Side-chain substitutions in a minibinder for malonate decarboxylase holo-[acyl-carrier-protein] synthase

The starting design was a 65-residue minibinder that laid two helices and a C-terminal loop against its target, malonate decarboxylase holo-[acyl-carrier-protein] synthase from Alphaproteobacteria. Every structure and binding outcome described here was predicted by computation, and none was measured.

Target sequence: MADAFRRHDLLDVEPGAWEAALASRTDLDGAPQVADWVRRGFPVIVRRRHPGEAAGPVPVGLPLPPADGKRRIGLALPPGSVQARAPVAAARAVAAAPEAWRPVLEDLDGLGRRHGVVPHLFGGLLWQHLTGLAYLSATSDLDLLWPVSGAVPPGLLDGIAAIEAGAPMRLDGEILLPDGSGVNWRELRAAEPGASVLVKGIDRAALRPADAVLAGGAV

Starting binder sequence: KIDFAQFSREYLRKIIRILIKLLDGEEAEGAEEYGLEGYTVEELDEIIYEALRYYDNPDYEPFEV

The two are predicted to dock like this:
Amino acid sequence: MADAFRRHDLLDVEPGAWEAALASRTDLDGAPQVADWVRRGFPVIVRRRHPGEAAGPVPVGLPLPPADGKRRIGLALPPGSVQARAPVAAARAVAAAPEAWRPVLEDLDGLGRRHGVVPHLFGGLLWQHLTGLAYLSATSDLDLLWPVSGAVPPGLLDGIAAIEAGAPMRLDGEILLPDGSGVNWRELRAAEPGASVLVKGIDRAALRPADAVLAGGAV
Amino acid sequence: KIDFAQFSREYLRKIIRILIKLLDGEEAEGAEEYGLEGYTVEELDEIIYEALRYYDNPDYEPFEV
């Protein structure tokens, strides 16, 4: 079975392939931190493929910190030039988080243990943890991925909402489905019986019945 | 042609749902009302991609490719 790269995957990039991909990017001459990115040991993230992009290369990107203009750099890399890296569990990033966020991270870890679903980071806290650079602001969300192995555990979504109610920041994020697509946790929680929700993959978005998503149905 | 920056998140969600139905070849209630008729499959793919960008990440720039 060929391994498919999924939206939100963290990838390490072969340095020669990184250099080759940047060779035509004269628009990045003013951002030498991009040229150094892989040498510094930083990964890239799998993004959605633009409809006009070729299907073979892996669509990747990296966010520059706000001090560098909130830019997001996109590239397309040969599949043989990248290697998947383990996702970052939210509990691993406590040292990179604002002090006020630490009780929320503890509560999220507890919720995950109760439901057997380890929340992983994306967004600002992820990149702050990975790079040591300042990504978070006073108004930043805490961005989480909740990878479920089938059905969404009963009480998980309500648990996220209960933690958010007492949190100093907004909780954003997605339930990651077994096929690698994601659905916004708040949209899924709010859906009425018989309603559909927006499910997002690397190549496309689709509407799926909310009750099928919650039950872990493929259809 | 469509200026997604002017739309609320709720409005974007409504039009994205219509656009996906159109892409799938389904009857899309409201398509005429929102001015979403007459697009090719290729055009719908582009429009949906752009709408989702505004829906997901209104504060961050698109990926520079």
């Amino acid at each position: 079975m060929a391994d498919a790269f999924r939206r939100h995957d963290l990838l390490d990039v072969e340095p020669g392939a990184w250099e080759a991909a940047l060779a035509s990017r004269t628009d990045l001459d003013g951002a030498p931190q991009v040229a150094d990115w892989v040498r510094r040991g930083f990964p890239v993230i799998v993004r959605r493929r633009h409809p006009g992009e070729a299907a073979g290369p892996v669509p990747v990107g990296l966010p520059l910190p706000p001090a560098d203009g909130k830019r997001r750099i996109g590239l397309a890399l040969p599949p043989g030039s990248v290697q998947a890296r383990a996702p970052v569990a939210a509990a691993r990033a406590v040292a990179a988080a604002p002090e006020a966020w630490r009780p929320v991270l503890e509560d999220l870890d507890g919720l995950g243990r109760r439901h057997g679903v380890v929340p992983h980071l994306f967004g600002g806290l992820l990149w702050q943890h990975l790079t040591g650079l300042a990504y978070l602001s006073a108004t930043s969300d805490l961005d989480l991925l909740w990878p479920v192995s089938g059905a969404v555990p009963p009480g998980l979504l309500d648990g996220i909402a209960a933690i958010e109610a007492g949190a100093p920041m907004r909780l954003d994020g997605e339930i990651l489905l077994p096929d690698g697509s994601g659905v916004n946790w708040r949209e899924l929680r709010a859906a009425e019986p018989g309603a559909s929700v927006l499910v997002k993959g690397i190549d496309r978005a689709a509407l799926r019945p909310a009750d099928a998503v919650l039950a872990g149905g493929a259809v | 042609k469509i200026d997604f920056a002017q739309f609320s998140r709720e409005y974007l969600r409504k039009i994205i749902r219509i656009l996906i139905k159109l892409l799938d070849g389904e009857e899309a209630e409201g398509a005429e009302e929102y001015g979403l008729e007459g697009y090719t499959v290729e055009e719908l793919d582009e429009i949906i991609y752009e709408a989702l960008r505004y829906y997901d990440n209104p504060d961050y720039e698109p990926f520079e490719v």

On the binder's first helix, Ile16, Arg17, Ile20 and Lys21 covered a strand surface formed by target Ser196, Leu198, Ala205 and Leu207. On the second helix, Tyr49 rested against target Arg48, His50 and Pro51, while Asp56 paired with target Arg48 and Lys200. The binder's tail ran alongside target Lys70 to Gly74, with its Glu64 making backbone-to-backbone hydrogen bonds. Each mutant was compared with the parent, meaning the best design up to that point.

1. The substitution p.Leu52Ala, in the second helix, was predicted to weaken binding. Leucine had leaned on target Arg48, whereas alanine touched target Leu198 instead, and the first helix lost contacts with target Ser196, Ala205 and Leu207. The larger side chain may have helped to seat both helices, and it was retained.

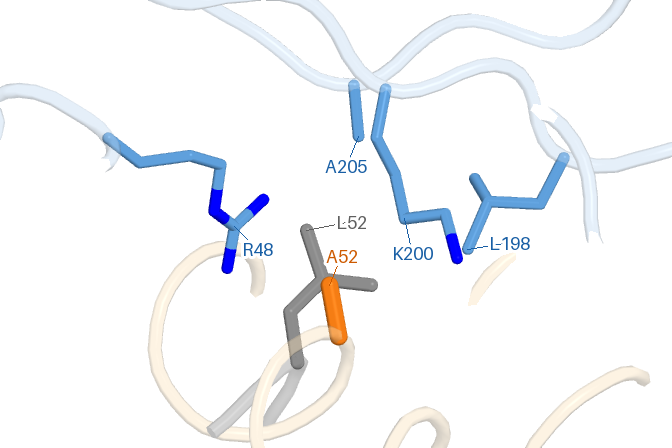
The p.Leu52Ala site, with the old side chain in gray, the new one in orange, and target Arg48, Leu198, Lys200 and Ala205 in blue. These views use one predicted model apiece and draw its polar contacts as dashes; the text goes by what most predictions agree on, which may be fewer bonds.

2. In the tail, p.Phe63Asp left predicted binding about the same. The ring had lain against target Arg47, Gly61, Arg72 and Gly74, and aspartate replaced that packing with a salt bridge to Arg72. Among other shifts, binder Arg9 gained a salt bridge to target Asp172. New charge pairing plausibly offset the lost packing, and the parent stayed unchanged.

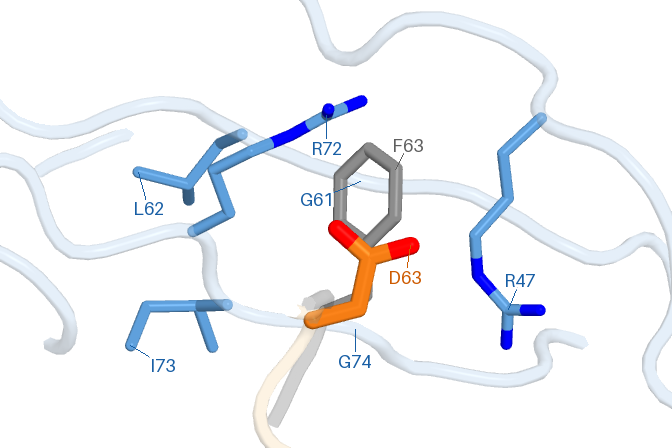
The p.Phe63Asp site with target Arg47, Gly61, Arg72 and Gly74.

3. The second-helix substitution p.Tyr49Thr was predicted to weaken binding greatly. Tyrosine had covered target Arg48, His50 and Pro51, but the mutant could not be placed reliably on the target, so its contacts were unknown. A short, beta-branched side chain may have both fallen short of this loop and suited the helix poorly. Tyrosine was kept.

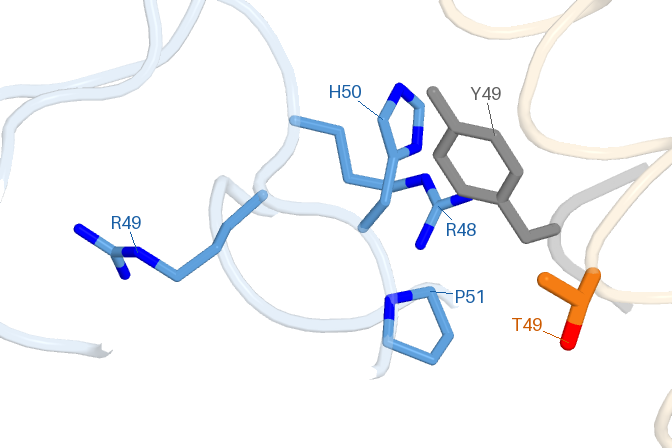
The p.Tyr49Thr site beside target Arg48, Arg49, His50 and Pro51.

4. With p.Phe63Trp in the tail, binding was predicted to strengthen. The indole kept the contacts with target Arg47, Gly61 and Arg72, gave up Gly74, and reached Leu62 and Ile73. The contacts gained elsewhere had also appeared with aspartate, without net benefit, so the broader ring's fit against the target strands was the likelier explanation. This mutant became the parent.

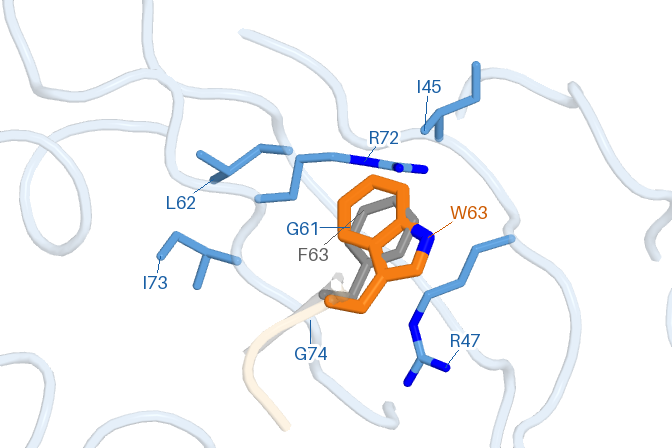
The p.Phe63Trp site among target Ile45, Arg47, Gly61, Leu62, Arg72 and Ile73.

5. Predicted binding was essentially unaltered by p.Arg53Val in the second helix. Arginine had only grazed target Arg48 and Arg72, and valine merely brushed Arg48. Neither side chain appeared to contribute much, and the substitution was not carried forward.

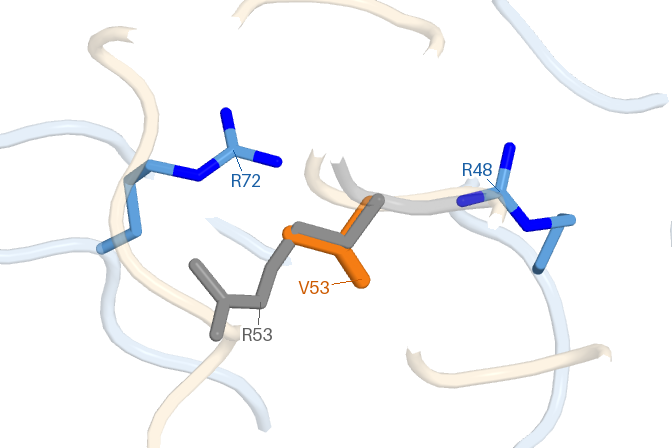
The p.Arg53Val site with target Arg48 and Arg72.

6. Shortening a tail side chain through p.Glu64Asp was predicted to weaken binding. Aspartate preserved the backbone hydrogen bonds and the salt bridge to target Arg71, stayed near the like charge of target Asp27, and even added a salt bridge to target Arg25. However, it no longer packed against Arg71. Glutamate's extra methylene group was apparently worth more than another charge pair, and glutamate stayed.

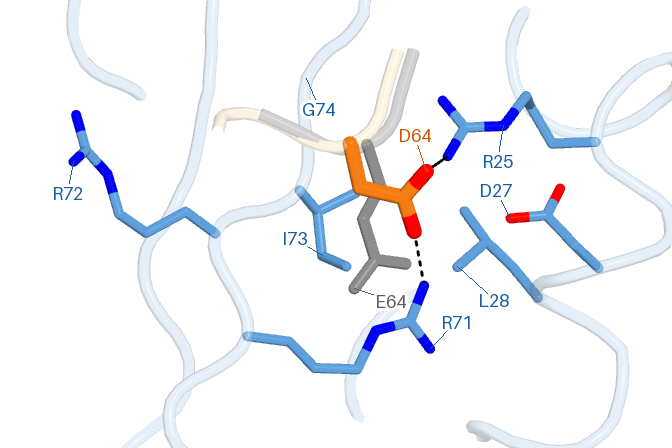
The p.Glu64Asp site with target Arg25, Asp27, Arg71, Arg72 and Gly74.

7. The tail substitution p.Pro62Lys was predicted to weaken binding and was set aside. Both residues made only glancing contact with target Arg72, so local contacts did not explain the result. Farther away, binder Arg9 lost its salt bridge to target Asp172, and binder Leu52 came off target Lys200. Proline may have stiffened the tail in a useful shape, or lysine may have been unwelcome near so basic a surface.

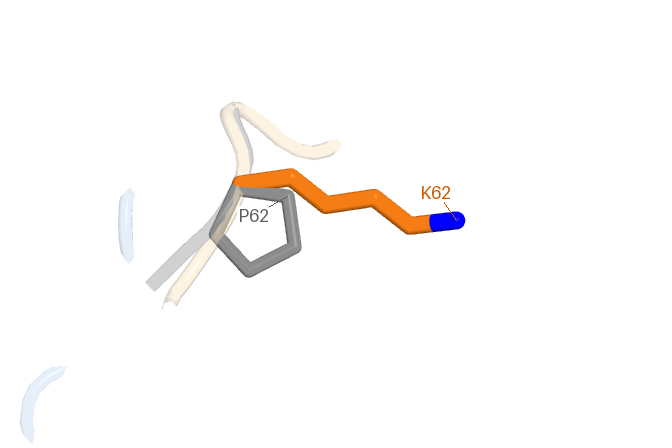
The p.Pro62Lys site, with no target residue near enough to be drawn.

8. On the first helix, p.Arg17Lys was predicted to strengthen binding. Like arginine, lysine hydrogen-bonded to the backbone of target Ser196 and lay against Leu207, but it also formed a salt bridge with target Glu187. The charge was unchanged, so the benefit probably came from where the compact amino group could sit. Lys17 joined Trp63 in the parent.

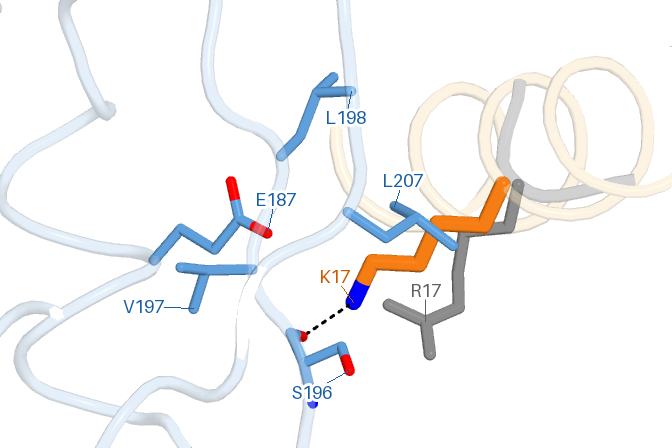
The p.Arg17Lys site with target Glu187, Ser196, Leu198 and Leu207.

9. A mutant combining p.Arg13Leu and p.Leu23Arg in the first helix with p.Arg53Glu in the second was predicted to strengthen binding. Leu13 gave up a salt bridge to target Glu187 but still packed there, and added hydrophobic contact with target Leu198. Positions 23 and 53 had lacked stable contacts in the parent. Arg23 now hydrogen-bonded to the backbone of target Ala205 and lay against Arg204 despite their like charges, while Glu53 formed salt bridges with target Arg48 and Arg72. Each change offered a plausible benefit, but none was tested alone. All three passed into the parent.

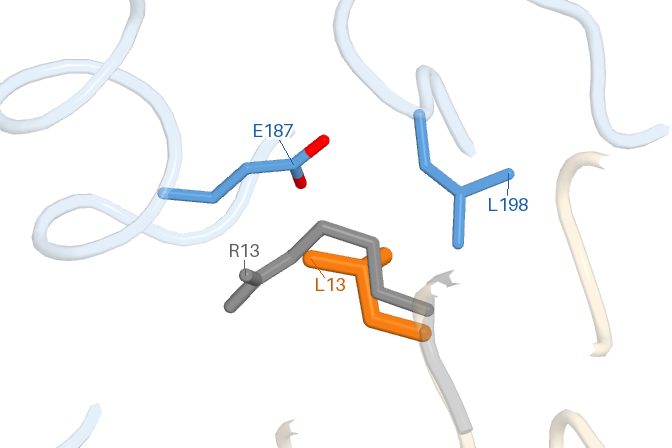
The p.Arg13Leu site with target Glu187 and Leu198.

10. The second-helix substitution p.Tyr49Met made no appreciable difference to predicted binding. Methionine held on to target His50 and Pro51 but not Arg48 or Arg49, and binder Glu53 traded its salt bridge with target Arg72 for added contacts with His50 and Arg48. Set beside the threonine result, this suggested that the position needed reach and packing surface more than an aromatic ring. The parent kept tyrosine.

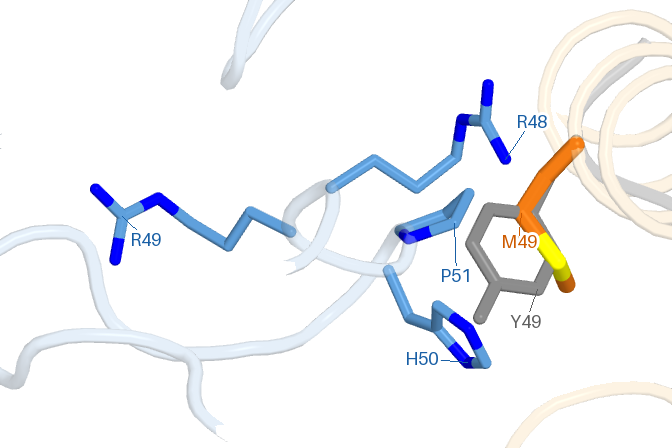
The p.Tyr49Met site beside target Arg48, Arg49, His50 and Pro51.

11. Reversing a first-helix charge with p.Arg9Glu left predicted binding roughly level. Arginine had paired with target Asp172 while sitting close to the positive Arg170, and glutamate paired with Arg170 instead. This mixed patch seemed to offer a partner for either charge, and the substitution was not adopted.

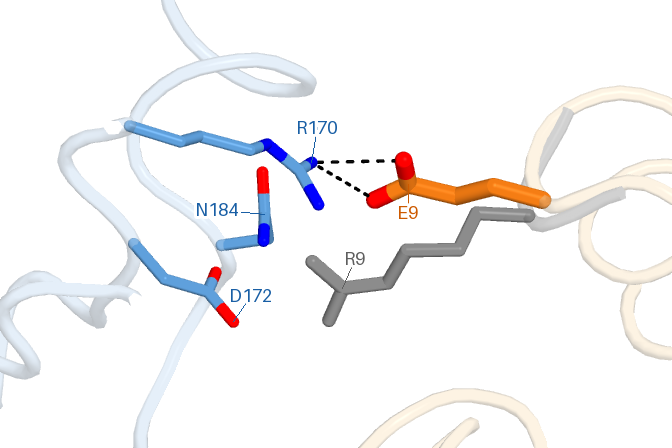
The p.Arg9Glu site with target Arg170, Asp172 and Asn184.

12. Together, the helix substitutions p.Arg23Glu, p.Glu46Val and p.Glu53His were predicted to weaken binding. Glu23 found no lasting partner, even though the arginine it replaced had lain beside the positive target Arg204. Val46 exchanged a hydrogen bond to target His50 for packing on Pro51, and His53 lost the salt bridges to target Arg48 and Arg72. The lost polar contacts were a likely cause, though the cost could not be assigned to one position. None of these changes was kept.

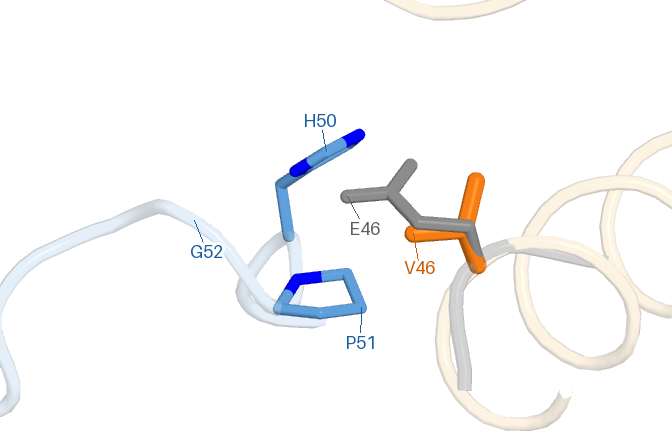
The p.Glu46Val site with target His50, Pro51 and Gly52.

13. Combining p.Glu53Leu in the second helix with p.Tyr60Ile and p.Glu61His in the tail was predicted to weaken binding. Leu53 could not form glutamate's salt bridges, and Ile60 lost tyrosine's packing against target Lys70 and Arg72. His61 touched Lys70 and retained the backbone hydrogen bond to Arg72. The losses at binder position 53, position 60 or both could have been responsible, and the parent stood.

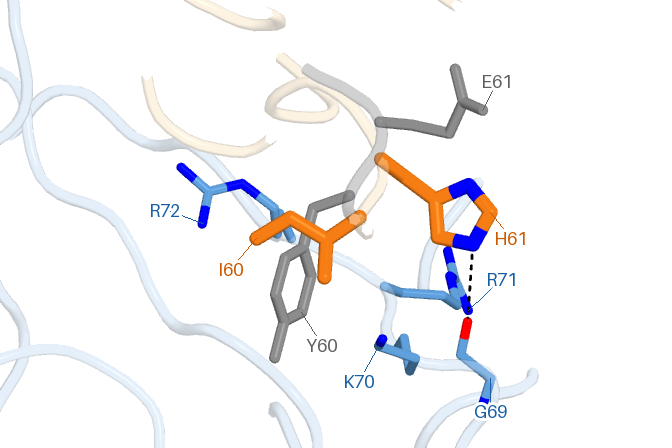
The p.Tyr60Ile and p.Glu61His sites with target Gly69, Lys70, Arg71 and Arg72.

14. The mutant carrying p.Asp24Gln, p.Asp45Val and p.Tyr60Glu was predicted to weaken binding severely and was dropped. In the parent, Asp24 on the first helix had paired with target Arg204, Asp45 on the second had touched target Pro51, and Tyr60 in the tail had rested on target Lys70 and Arg72. No trustworthy arrangement of the mutant complex emerged. Disturbing all three binding segments at once may have been too much, but their separate effects remained unknown.

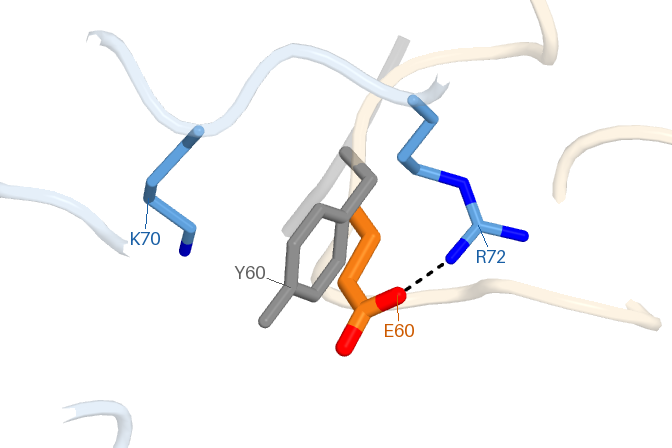
The p.Tyr60Glu site with target Lys70 and Arg72.

15. With p.Arg9Gln and p.Leu13Gln in the first helix and p.Val65Ser at the C-terminus, predicted binding hardly moved. Gln9 hydrogen-bonded to target Arg170 in place of the salt bridge to Asp172. Gln13 stayed against target Glu187 but left Leu198, and Ser65 only skimmed target Gly74, where valine had packed. These positions appeared tolerant, although opposing effects could have cancelled. The parent was retained.

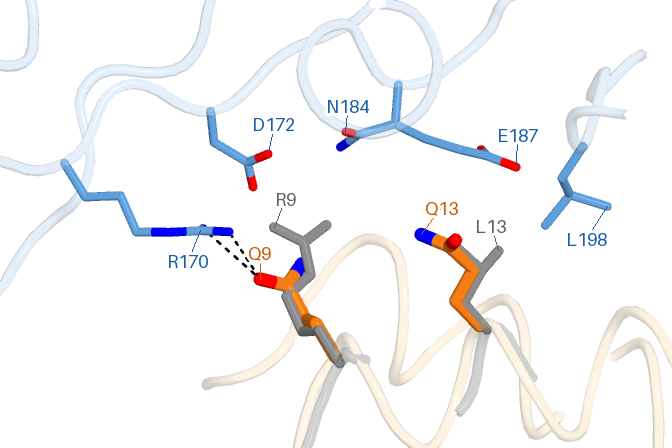
The p.Arg9Gln and p.Leu13Gln sites with target Arg170, Asp172, Asn184, Glu187 and Leu198.

The best design overall was mutant 9, which carried p.Arg13Leu, p.Arg17Lys, p.Leu23Arg, p.Arg53Glu and p.Phe63Trp. It was predicted to bind far more strongly than the starting design, and its interface was modelled with confidence.

Final binder sequence: KIDFAQFSREYLLKIIKILIKLRDGEEAEGAEEYGLEGYTVEELDEIIYEALEYYDNPDYEPWEV

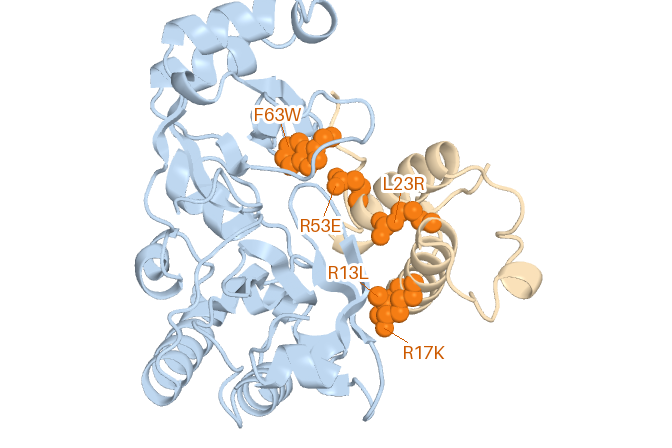
The whole final complex, with the target in pale blue, the binder in pale orange, and side chains that differ from the start as orange spheres.

Along the first helix, the predictions favored lysine at position 17, within reach of target Glu187 and Ser196. Around it, the best design set Leu13, Ile16 and Ile20 on the hydrophobic patch of target Leu198, Ala205 and Leu207, with binder Arg23 and Asp24 beside target Arg204. On the second helix, they favored a long packing residue at 49, either tyrosine or methionine, and leucine over alanine at 52. Acidic residues at 53 and 56 complemented target Arg48, Arg72 and Lys200, although neither was tested in isolation. In the tail, they favored proline at 62, tryptophan at 63 and glutamate at 64, with the backbone paired to the target strand.

The changes to avoid, on these predictions, were threonine at binder position 49, shorter side chains at 52 or 64, and lysine at 62. Removing binder Glu53 or Tyr60 also looked risky, though that evidence came only from combined substitutions. Binder position 9 accepted either charge, and an added salt bridge was no guarantee of stronger predicted binding when it came at the expense of packing.